# Fitting a minibinder to a Hymenobacter STAS/SEC14 protein

A protein surface that mixes hydrocarbon with polar groups poses a chemical problem: a binder must cover the oily parts without leaving the polar ones stripped of water and unpaired. Here the target was a STAS/SEC14 domain-containing protein from Hymenobacter, and the site centred on a helix bearing leucines beside serine and glutamine. The binder was a 65-residue miniprotein.

Target sequence: MASSPALFRPYFQNAAASISYAPNGNYLVLSWSAVKASPEELRAVYEQALRAMQQQGIRKVLSNHGARPPLPAAVSTWVAEEWIPQAVRETGYSHCAVVENQSALGRLVAQSIGAQLPGKLLTFRYFPTQAEAAAWLGAR

Starting binder sequence: EIIEVDAEEFLRELRRRYPEPGMYIIVPAKDEDGEDVELAYLPLGSFTAVYQIKRGRVRLVDVIR

The two are predicted to dock like this:
């Protein structure tokens, strides 16, 4: 495979986030920006992530929420009720490692989202750093 | 795992990010030991998160639909 330093391969970018493939190809990285993006831009990130997972047979996601503002309620609902179940069903989406928003509220909101997901449907964990999140995903 | 955060930071951010009336509710309550706490109910679309505020610390205690 790659004989050079491990590189993340870019796939998609808009104002809300960038999506790249991990060097080993086994997970996507969603790097969210601090921009208060439109609902359309936010949904587009999720739609493109699903497309990449389908095309490449990827079932694991690293989502870096370190800078991301809270999602609008409508987008959050759509992610929880439509996007996640669709991704699980269509790709076998199984693991999400979240790099925590460093704010007090962001950390608790991220935990709340994970706690309300159906138990064995998706394994959802949060980490203080991307290196720790990547290590956890690599062991899966 | 249990995440506990500073209540002043949490509340400051909650007020900043949810500035309009009715976006969340904070009410007095008792914990399982009968001690005074506050419960913050934050609707997050399809569910409501319930955070306990006790002695300057905040943690998640429930999620409800």
């Amino acid at each position: 495979m790659a004989s050079s330093p491990a590189l993340f391969r870019p796939y998609f970018q808009n104002a809300a986030a960038s999506i790249s493939y991990a060097p080993n190809g086994n997970y996507l990285v969603l790097s969210w920006s601090a921009v208060k993006a439109s609902p359309e831009e936010l949904r587009a990130v999720y739609e493109q992530a699903l497309r990449a997972m389908q095309q490449q047979g990827i079932r694991k996601v690293l989502s870096n929420h370190g800078a991301r503002p809270p999602l609008p309620a409508a987008v959050s609902t759509w992610v929880a009720e439509e996007w996640i179940p669709q991704a699980v069903r269509e790709t076998g989406y199984s693991h999400c490692a979240v790099v925590e928003n460093q704010s007090a509220l962001g950390r608790l909101v991220a935990q709340s989202i994970g706690a309300q997901l159906p138990g064995k449907l998706l394994t959802f964990r949060y980490f203080p750093t991307q290196a720790e999140a990547a290590a956890w995903l690599g062991a899966r | 795992e249990i995440i506990e955060v500073d209540a002043e930071e949490f509340l400051r951010e909650l007020r900043r990010r949810y500035p309009e009336p009715g976006m969340y509710i904070i009410v007095p309550a008792k914990d399982e030991d009968g001690e005074d706490v506050e419960l913050a109910y934050l609707p997050l679309g399809s569910f409501t998160a319930v955070y306990q505020i006790k002695r300057g610390r905040v943690r998640l205690v429930d999620v409800i639909r």

All structures and binding outcomes were computed, and none was measured in the laboratory. Each mutant was made from the best design so far, called the parent.

## F to D at position 47

The mutant with F to D at position 47 was set against the starting design, and its predicted binding was far inferior. F47, in a binder loop, had rested against target S112, I113 and Q116. The mutant could not be placed reliably, plausibly because a small, charged aspartate made a poor substitute for a ring covering isoleucine.

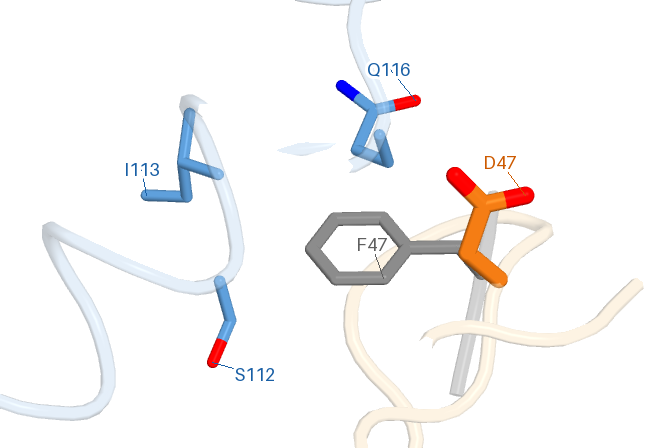
F to D at position 47, overlaid on the parent's pose near target S112, I113 and Q116, with the old side chain gray, the new one orange and target residues blue. Each close-up shows one of several predicted models, with close polar atoms joined by dashes; some don't hold up in repeat predictions, and the text doesn't count them.

## V to N at position 5, E to M at position 13

Compared with the parent, the binder carrying V to N at position 5 and E to M at position 13 showed a large loss of predicted affinity. Binder loop residue V5 had touched target A104 and L108, while E13, in the binder's first helix, had hydrogen-bonded to target S103 and the L105 backbone. No trustworthy pose emerged, and either reversal of polarity could have been responsible.

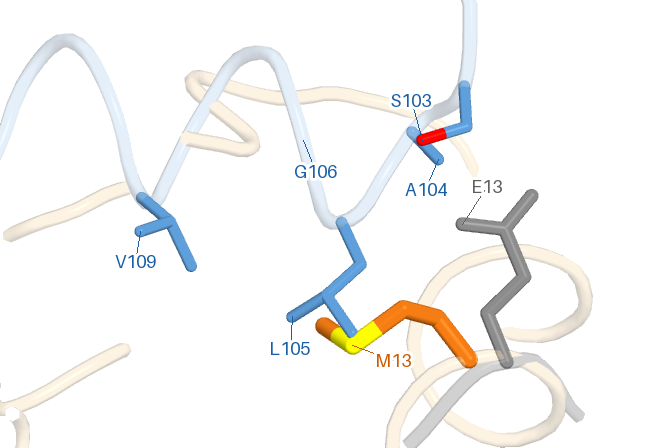
E to M at position 13, overlaid on the parent's pose near target S103, A104 and L105.

## R to Y at position 17

Changing R to Y at position 17 yielded a binder predicted to grip more firmly, and it became the parent. In the binder's helix, arginine had lain against target P70 and L105, and tyrosine kept the P70 contact. Aromatic rings often sit well against proline, which may explain the gain, although hydrogen bonds also shifted elsewhere.

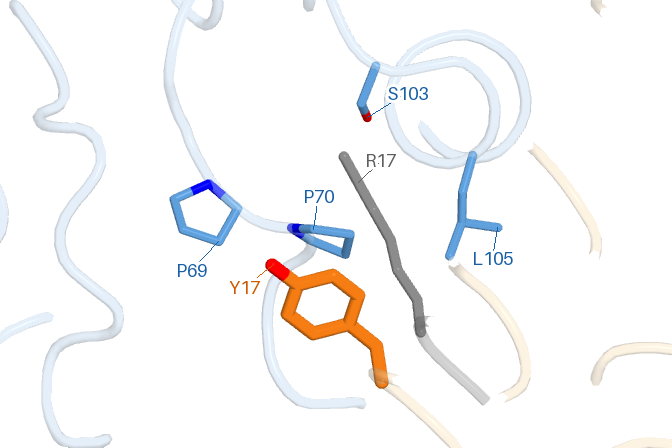
R to Y at position 17, with target P69, P70 and L105.

## F to Y at position 47, Y to F at position 51

In the model, F to Y at position 47 with Y to F at position 51 left binding about the same, so the parent stayed. Binder Y47 added hydrogen bonds to target S112 and the I113 backbone. On the binder's third strand, F51 still touched target L108 but lost the bonds to its backbone and to S112. Gaining a hydroxyl in one place may have offset losing it in another.

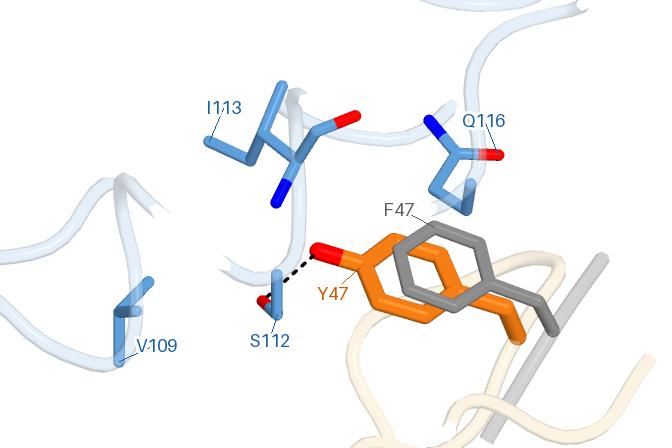
F to Y at position 47, with target S112, I113 and Q116.

## E to Q at position 1, Y to F at position 51, V to A at position 58

A mutant combining E to Q at position 1, Y to F at position 51 and V to A at position 58 proved superior to the parent in computed binding. At the binder's tip, E1 had sat near the like charge of target E100. Neutral Q1 kept a backbone hydrogen bond to target Q111, settled against R125 and Y126, and bonded to the Y126 backbone.

Binder F51 again gave up the tyrosine's hydrogen bonds, and A58, on the fourth strand, only grazed target L108. Relief of repulsion was a plausible cause of the gain, but no change was tested alone. All three were carried forward.

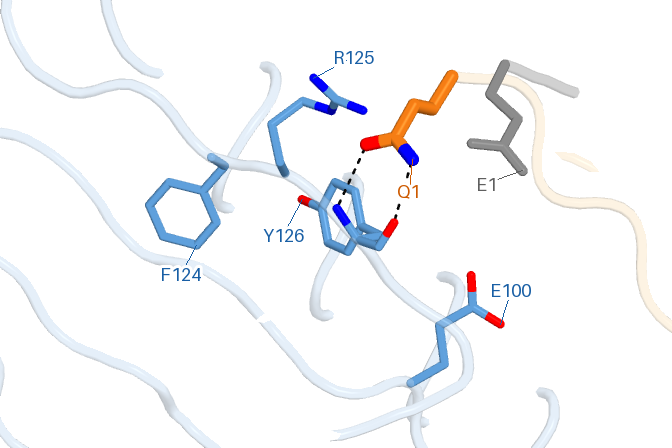
E to Q at position 1, with target E100, R125 and Y126.

## E to I at position 4

Relative to this new parent, the binder with E to I at position 4 lost predicted affinity. E4, in a binder loop, had only brushed target R107, and isoleucine found no lasting partner. The contacts did not explain the loss.

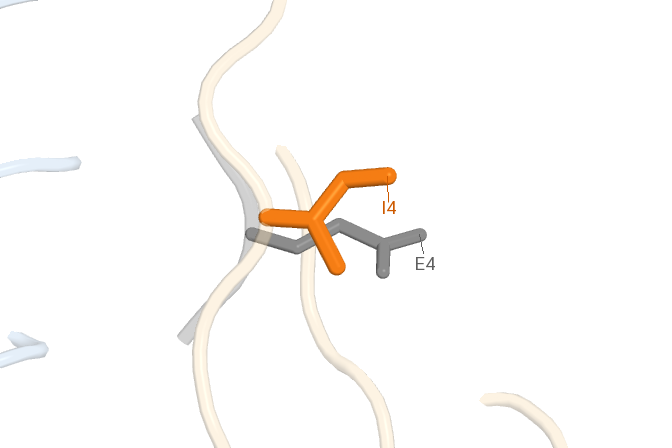
E to I at position 4, with no target residue close enough to draw.

## F to H at position 47

Changing F to H at position 47 gave a binder expected to hold the target less firmly than the parent. Histidine kept the ring's contacts and added hydrogen bonds to target S112 and Q116, but bonds from binder S46 to target E81 and from binder R65 to target Q116 disappeared. New hydrogen bonds apparently did not compensate for a smaller, more polar ring.

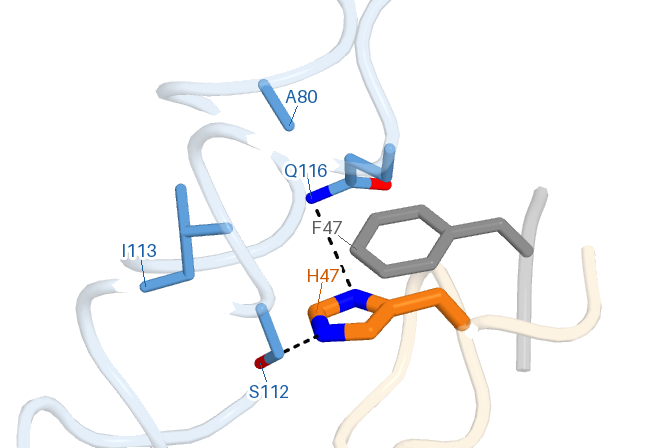
F to H at position 47, with target S112, I113 and Q116.

## L to H at position 60, R to L at position 65

As modelled, L to H at position 60 with R to L at position 65 left the binder far worse at binding. H60, on the binder's fourth strand, stayed against target Q111 and S112 and gained a hydrogen bond to the serine. At the binder's end, L65 lost the arginine's bond to target Q116. Burying a polar ring, losing that bond, or both may have been costly.

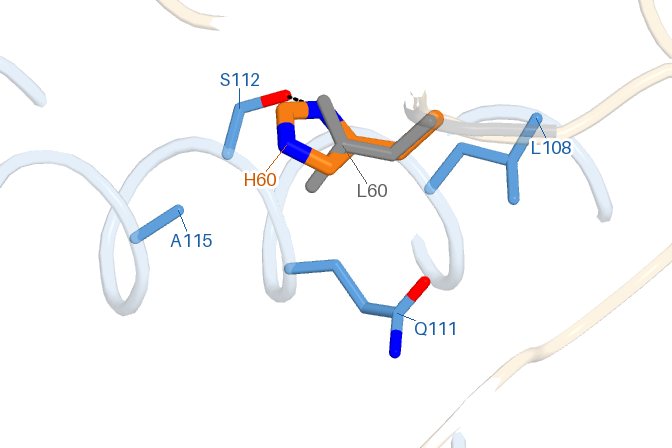
L to H at position 60, with target Q111 and S112.

## I to Y at position 3

The mutant with I to Y at position 3 was inferior to the parent in predicted binding. Binder loop residue I3 had nestled among target R107, L108, Q111 and Y126. Tyrosine reached target E100 but let go of L108, suggesting that the compact aliphatic side chain fitted better.

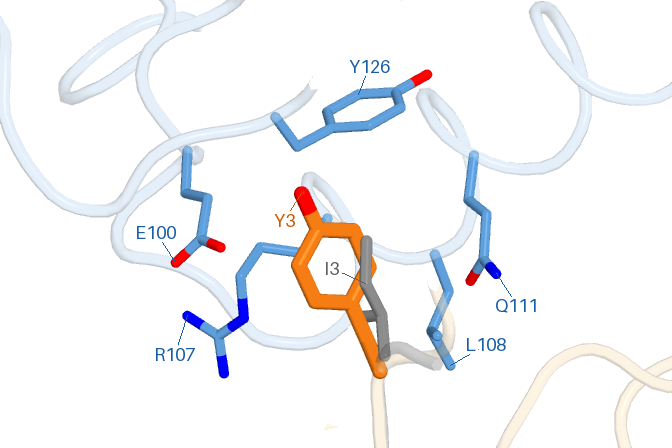
I to Y at position 3, with target E100, R107, L108, Q111 and Y126.

## R to E at position 16, L to H at position 39

Compared with the parent, the binder carrying R to E at position 16 and L to H at position 39 gained predicted affinity. In the binder's helix, R16 had lacked a stable partner, whereas E16 formed a salt bridge with target K36. Position 39, on the binder's second strand, made no persistent target contact before or after. The charge pairing was the more visible explanation, though it was not isolated, and both changes entered the parent.

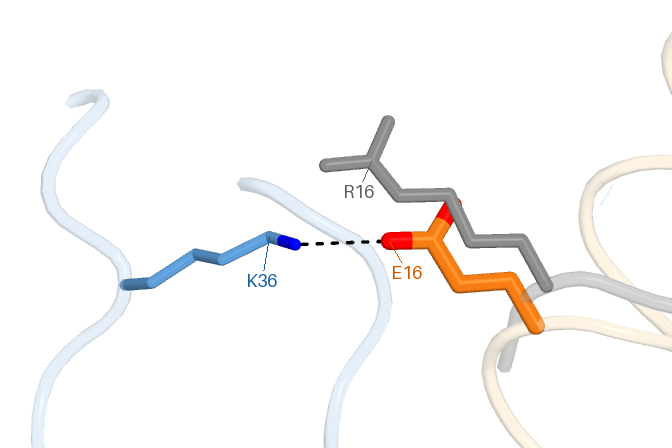
R to E at position 16, with target K36.

## E to M at position 16, F to Y at position 47, F to I at position 51

Together, E to M at position 16, F to Y at position 47 and F to I at position 51 yielded a far weaker predicted grip than the parent's. Methionine abolished the salt bridge to target K36. Binder Y47 hydrogen-bonded to target S112 and Q116 but left I113, while binder I51 still met target L108. Since tyrosine had been tolerated in another combination, it could not simply be assigned the blame.

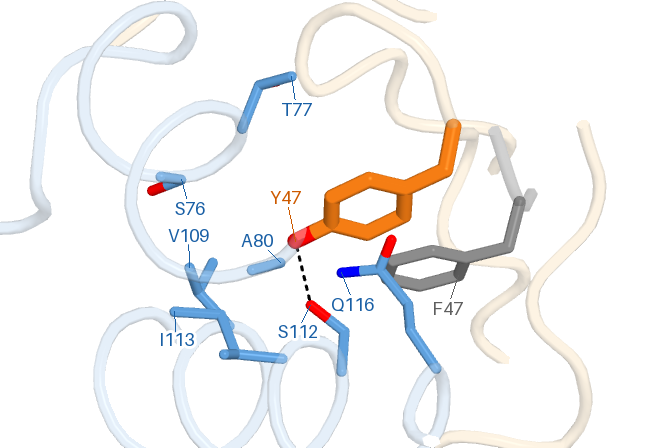
F to Y at position 47, with target V109, S112, I113 and Q116.

## A to Q at position 58

In the model, A to Q at position 58 appeared to make the binder much worse at binding. Like alanine, glutamine scarcely reached target L108. Elsewhere, binder Q1 lost target R125 and binder V5 lost target R107, so the longer, polar side chain may have disturbed the binder's N-terminal segment.

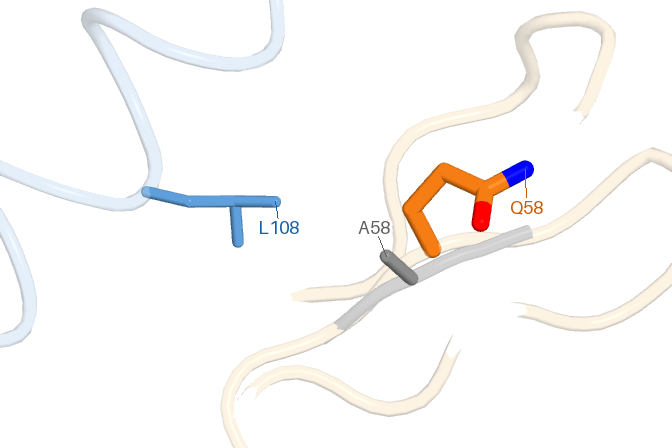
A to Q at position 58, with target L108.

## V to I at position 5

Set against the parent, the mutant with V to I at position 5 was far inferior in computed binding. Isoleucine retained target A104 and L108 but lost R107, and binder Q1 slipped off target R125. So large a penalty for one extra methylene group suggested a tight fit.

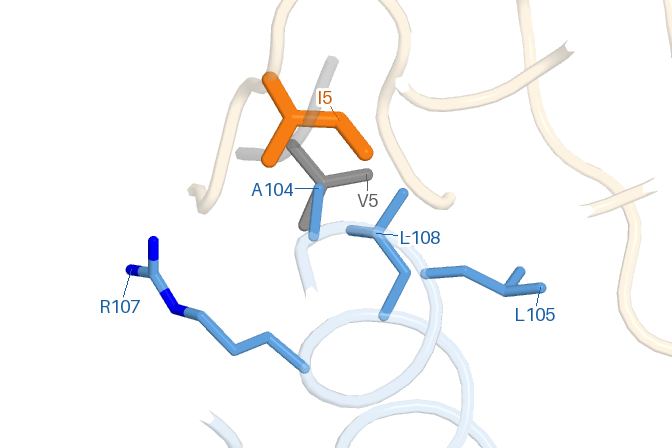
V to I at position 5, with target A104, R107 and L108.

## L to A at position 44, F to V at position 47, L to Y at position 60

The binder carrying L to A at position 44, F to V at position 47 and L to Y at position 60 fell far below the parent in predicted affinity. Binder loop residue A44 traded glancing contacts for a backbone hydrogen bond to target T77. Binder V47 lost target S112 and I113, and binder Y60 exchanged target Q111 for A115. The salt bridge to target K36 also vanished, leaving several possible causes.

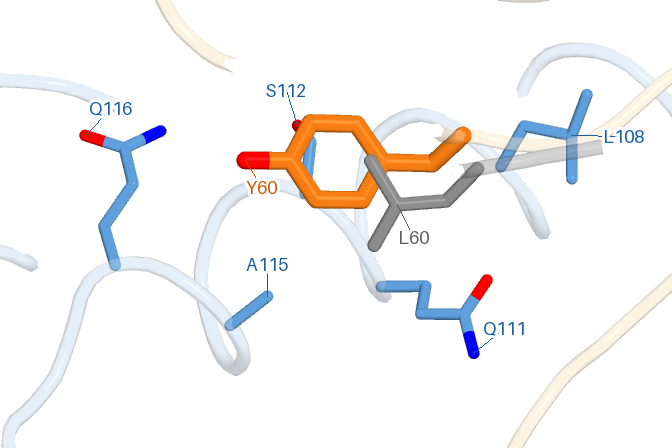
L to Y at position 60, with target Q111, S112 and A115.

## E to A at position 9, F to L at position 10, Y to R at position 18

Changing E to A at position 9, F to L at position 10 and Y to R at position 18 produced a binder predicted to hold far less firmly than the parent. In the binder's helix, A9 lost a hydrogen bond to the target A104 backbone, while L10 still covered target L105 and L108. In the following loop, R18 gave up the tyrosine's contacts with target A73 and L105. Both polar and nonpolar losses may have contributed.

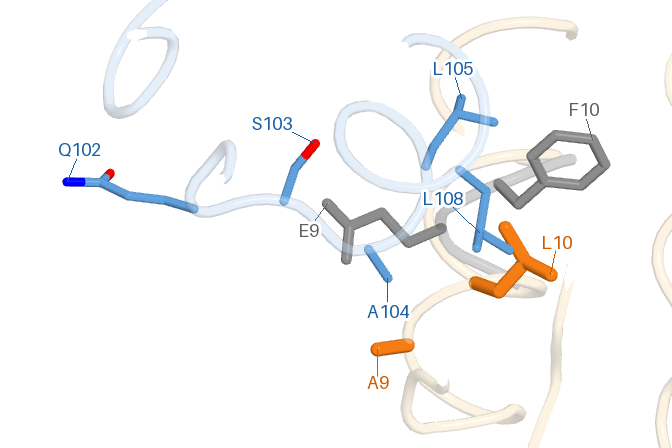
F to L at position 10 and E to A at position 9, with target A104, L105 and L108.

## E to Y at position 9

As modelled, E to Y at position 9 left the binder much poorer at binding. Glutamate had lain against target A104 and hydrogen-bonded to its backbone, whereas tyrosine hardly met it. Together with the preceding mutant, this suggested that the carboxylate's backbone bond mattered.

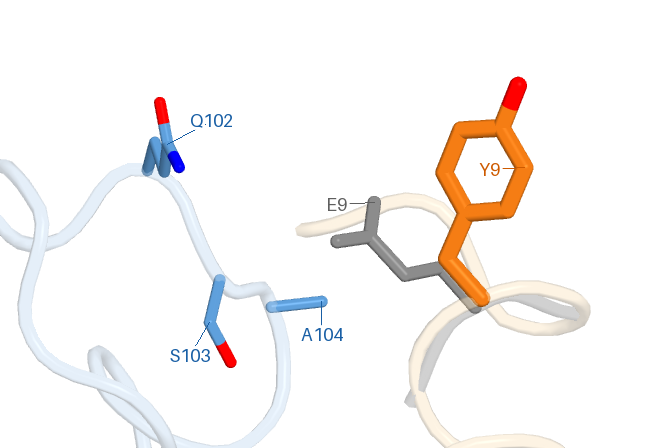
E to Y at position 9, with target Q102, S103 and A104.

## A to V at position 58, L to I at position 60

The mutant with A to V at position 58 and L to I at position 60 was inferior to the parent in predicted binding. Binder V58 regained contact with target L108, and binder I60 kept target Q111 and S112. These contacts offered no clear reason for the decline.

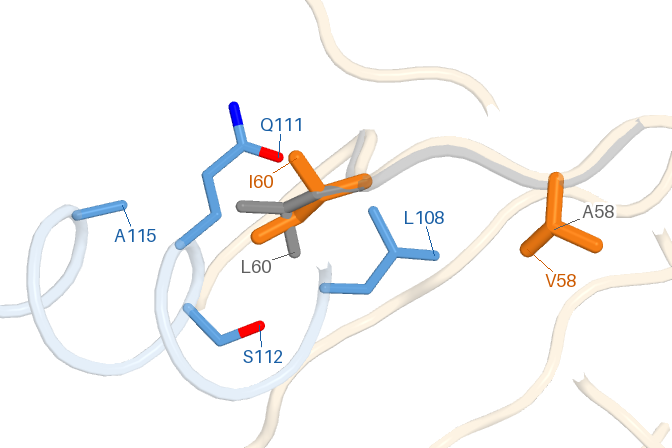
L to I at position 60 and A to V at position 58, with target L108, Q111 and S112.

## The resulting design

The best design was the parent established by the changes at positions 16 and 39. It differed from the start in carrying Q1, E16, Y17, H39, F51 and A58, and its predicted binding was far better.

Final binder sequence: QIIEVDAEEFLRELREYYPEPGMYIIVPAKDEDGEDVEHAYLPLGSFTAVFQIKRGRARLVDVIR

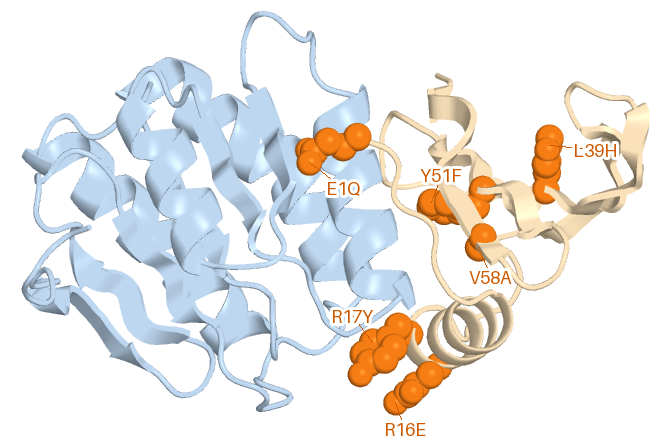
The final complex, with the target pale blue, the binder pale orange and side chains that differ from the start as orange spheres.

## What the target asked of a binder

The predictions favored closely fitted nonpolar cover for the target helix. Binder I3, V5, F10 and F51 gathered around target L108, binder F47 covered target I113, and binder L60 lay across target Q111 and S112. Binder tyrosines at positions 17 and 18 extended this cover over target P70, A73 and L105.

Around that core, the favored polar residues had specific partners: binder E9 and E13 for the target's S103 to L105 stretch, binder E16 for target K36, binder S46 for target E81, and binder R65 for target Q116. A neutral glutamine at binder position 1 avoided repulsion from target E100. Several of these preferences rested on combined changes or modelled contacts alone.

The predictions disfavored small or charged replacements and histidine at binder position 47, extra bulk at positions 3, 5 and 58, and removal of the glutamates at positions 4 and 9. An added hydrogen bond or contact was no assurance of better predicted binding.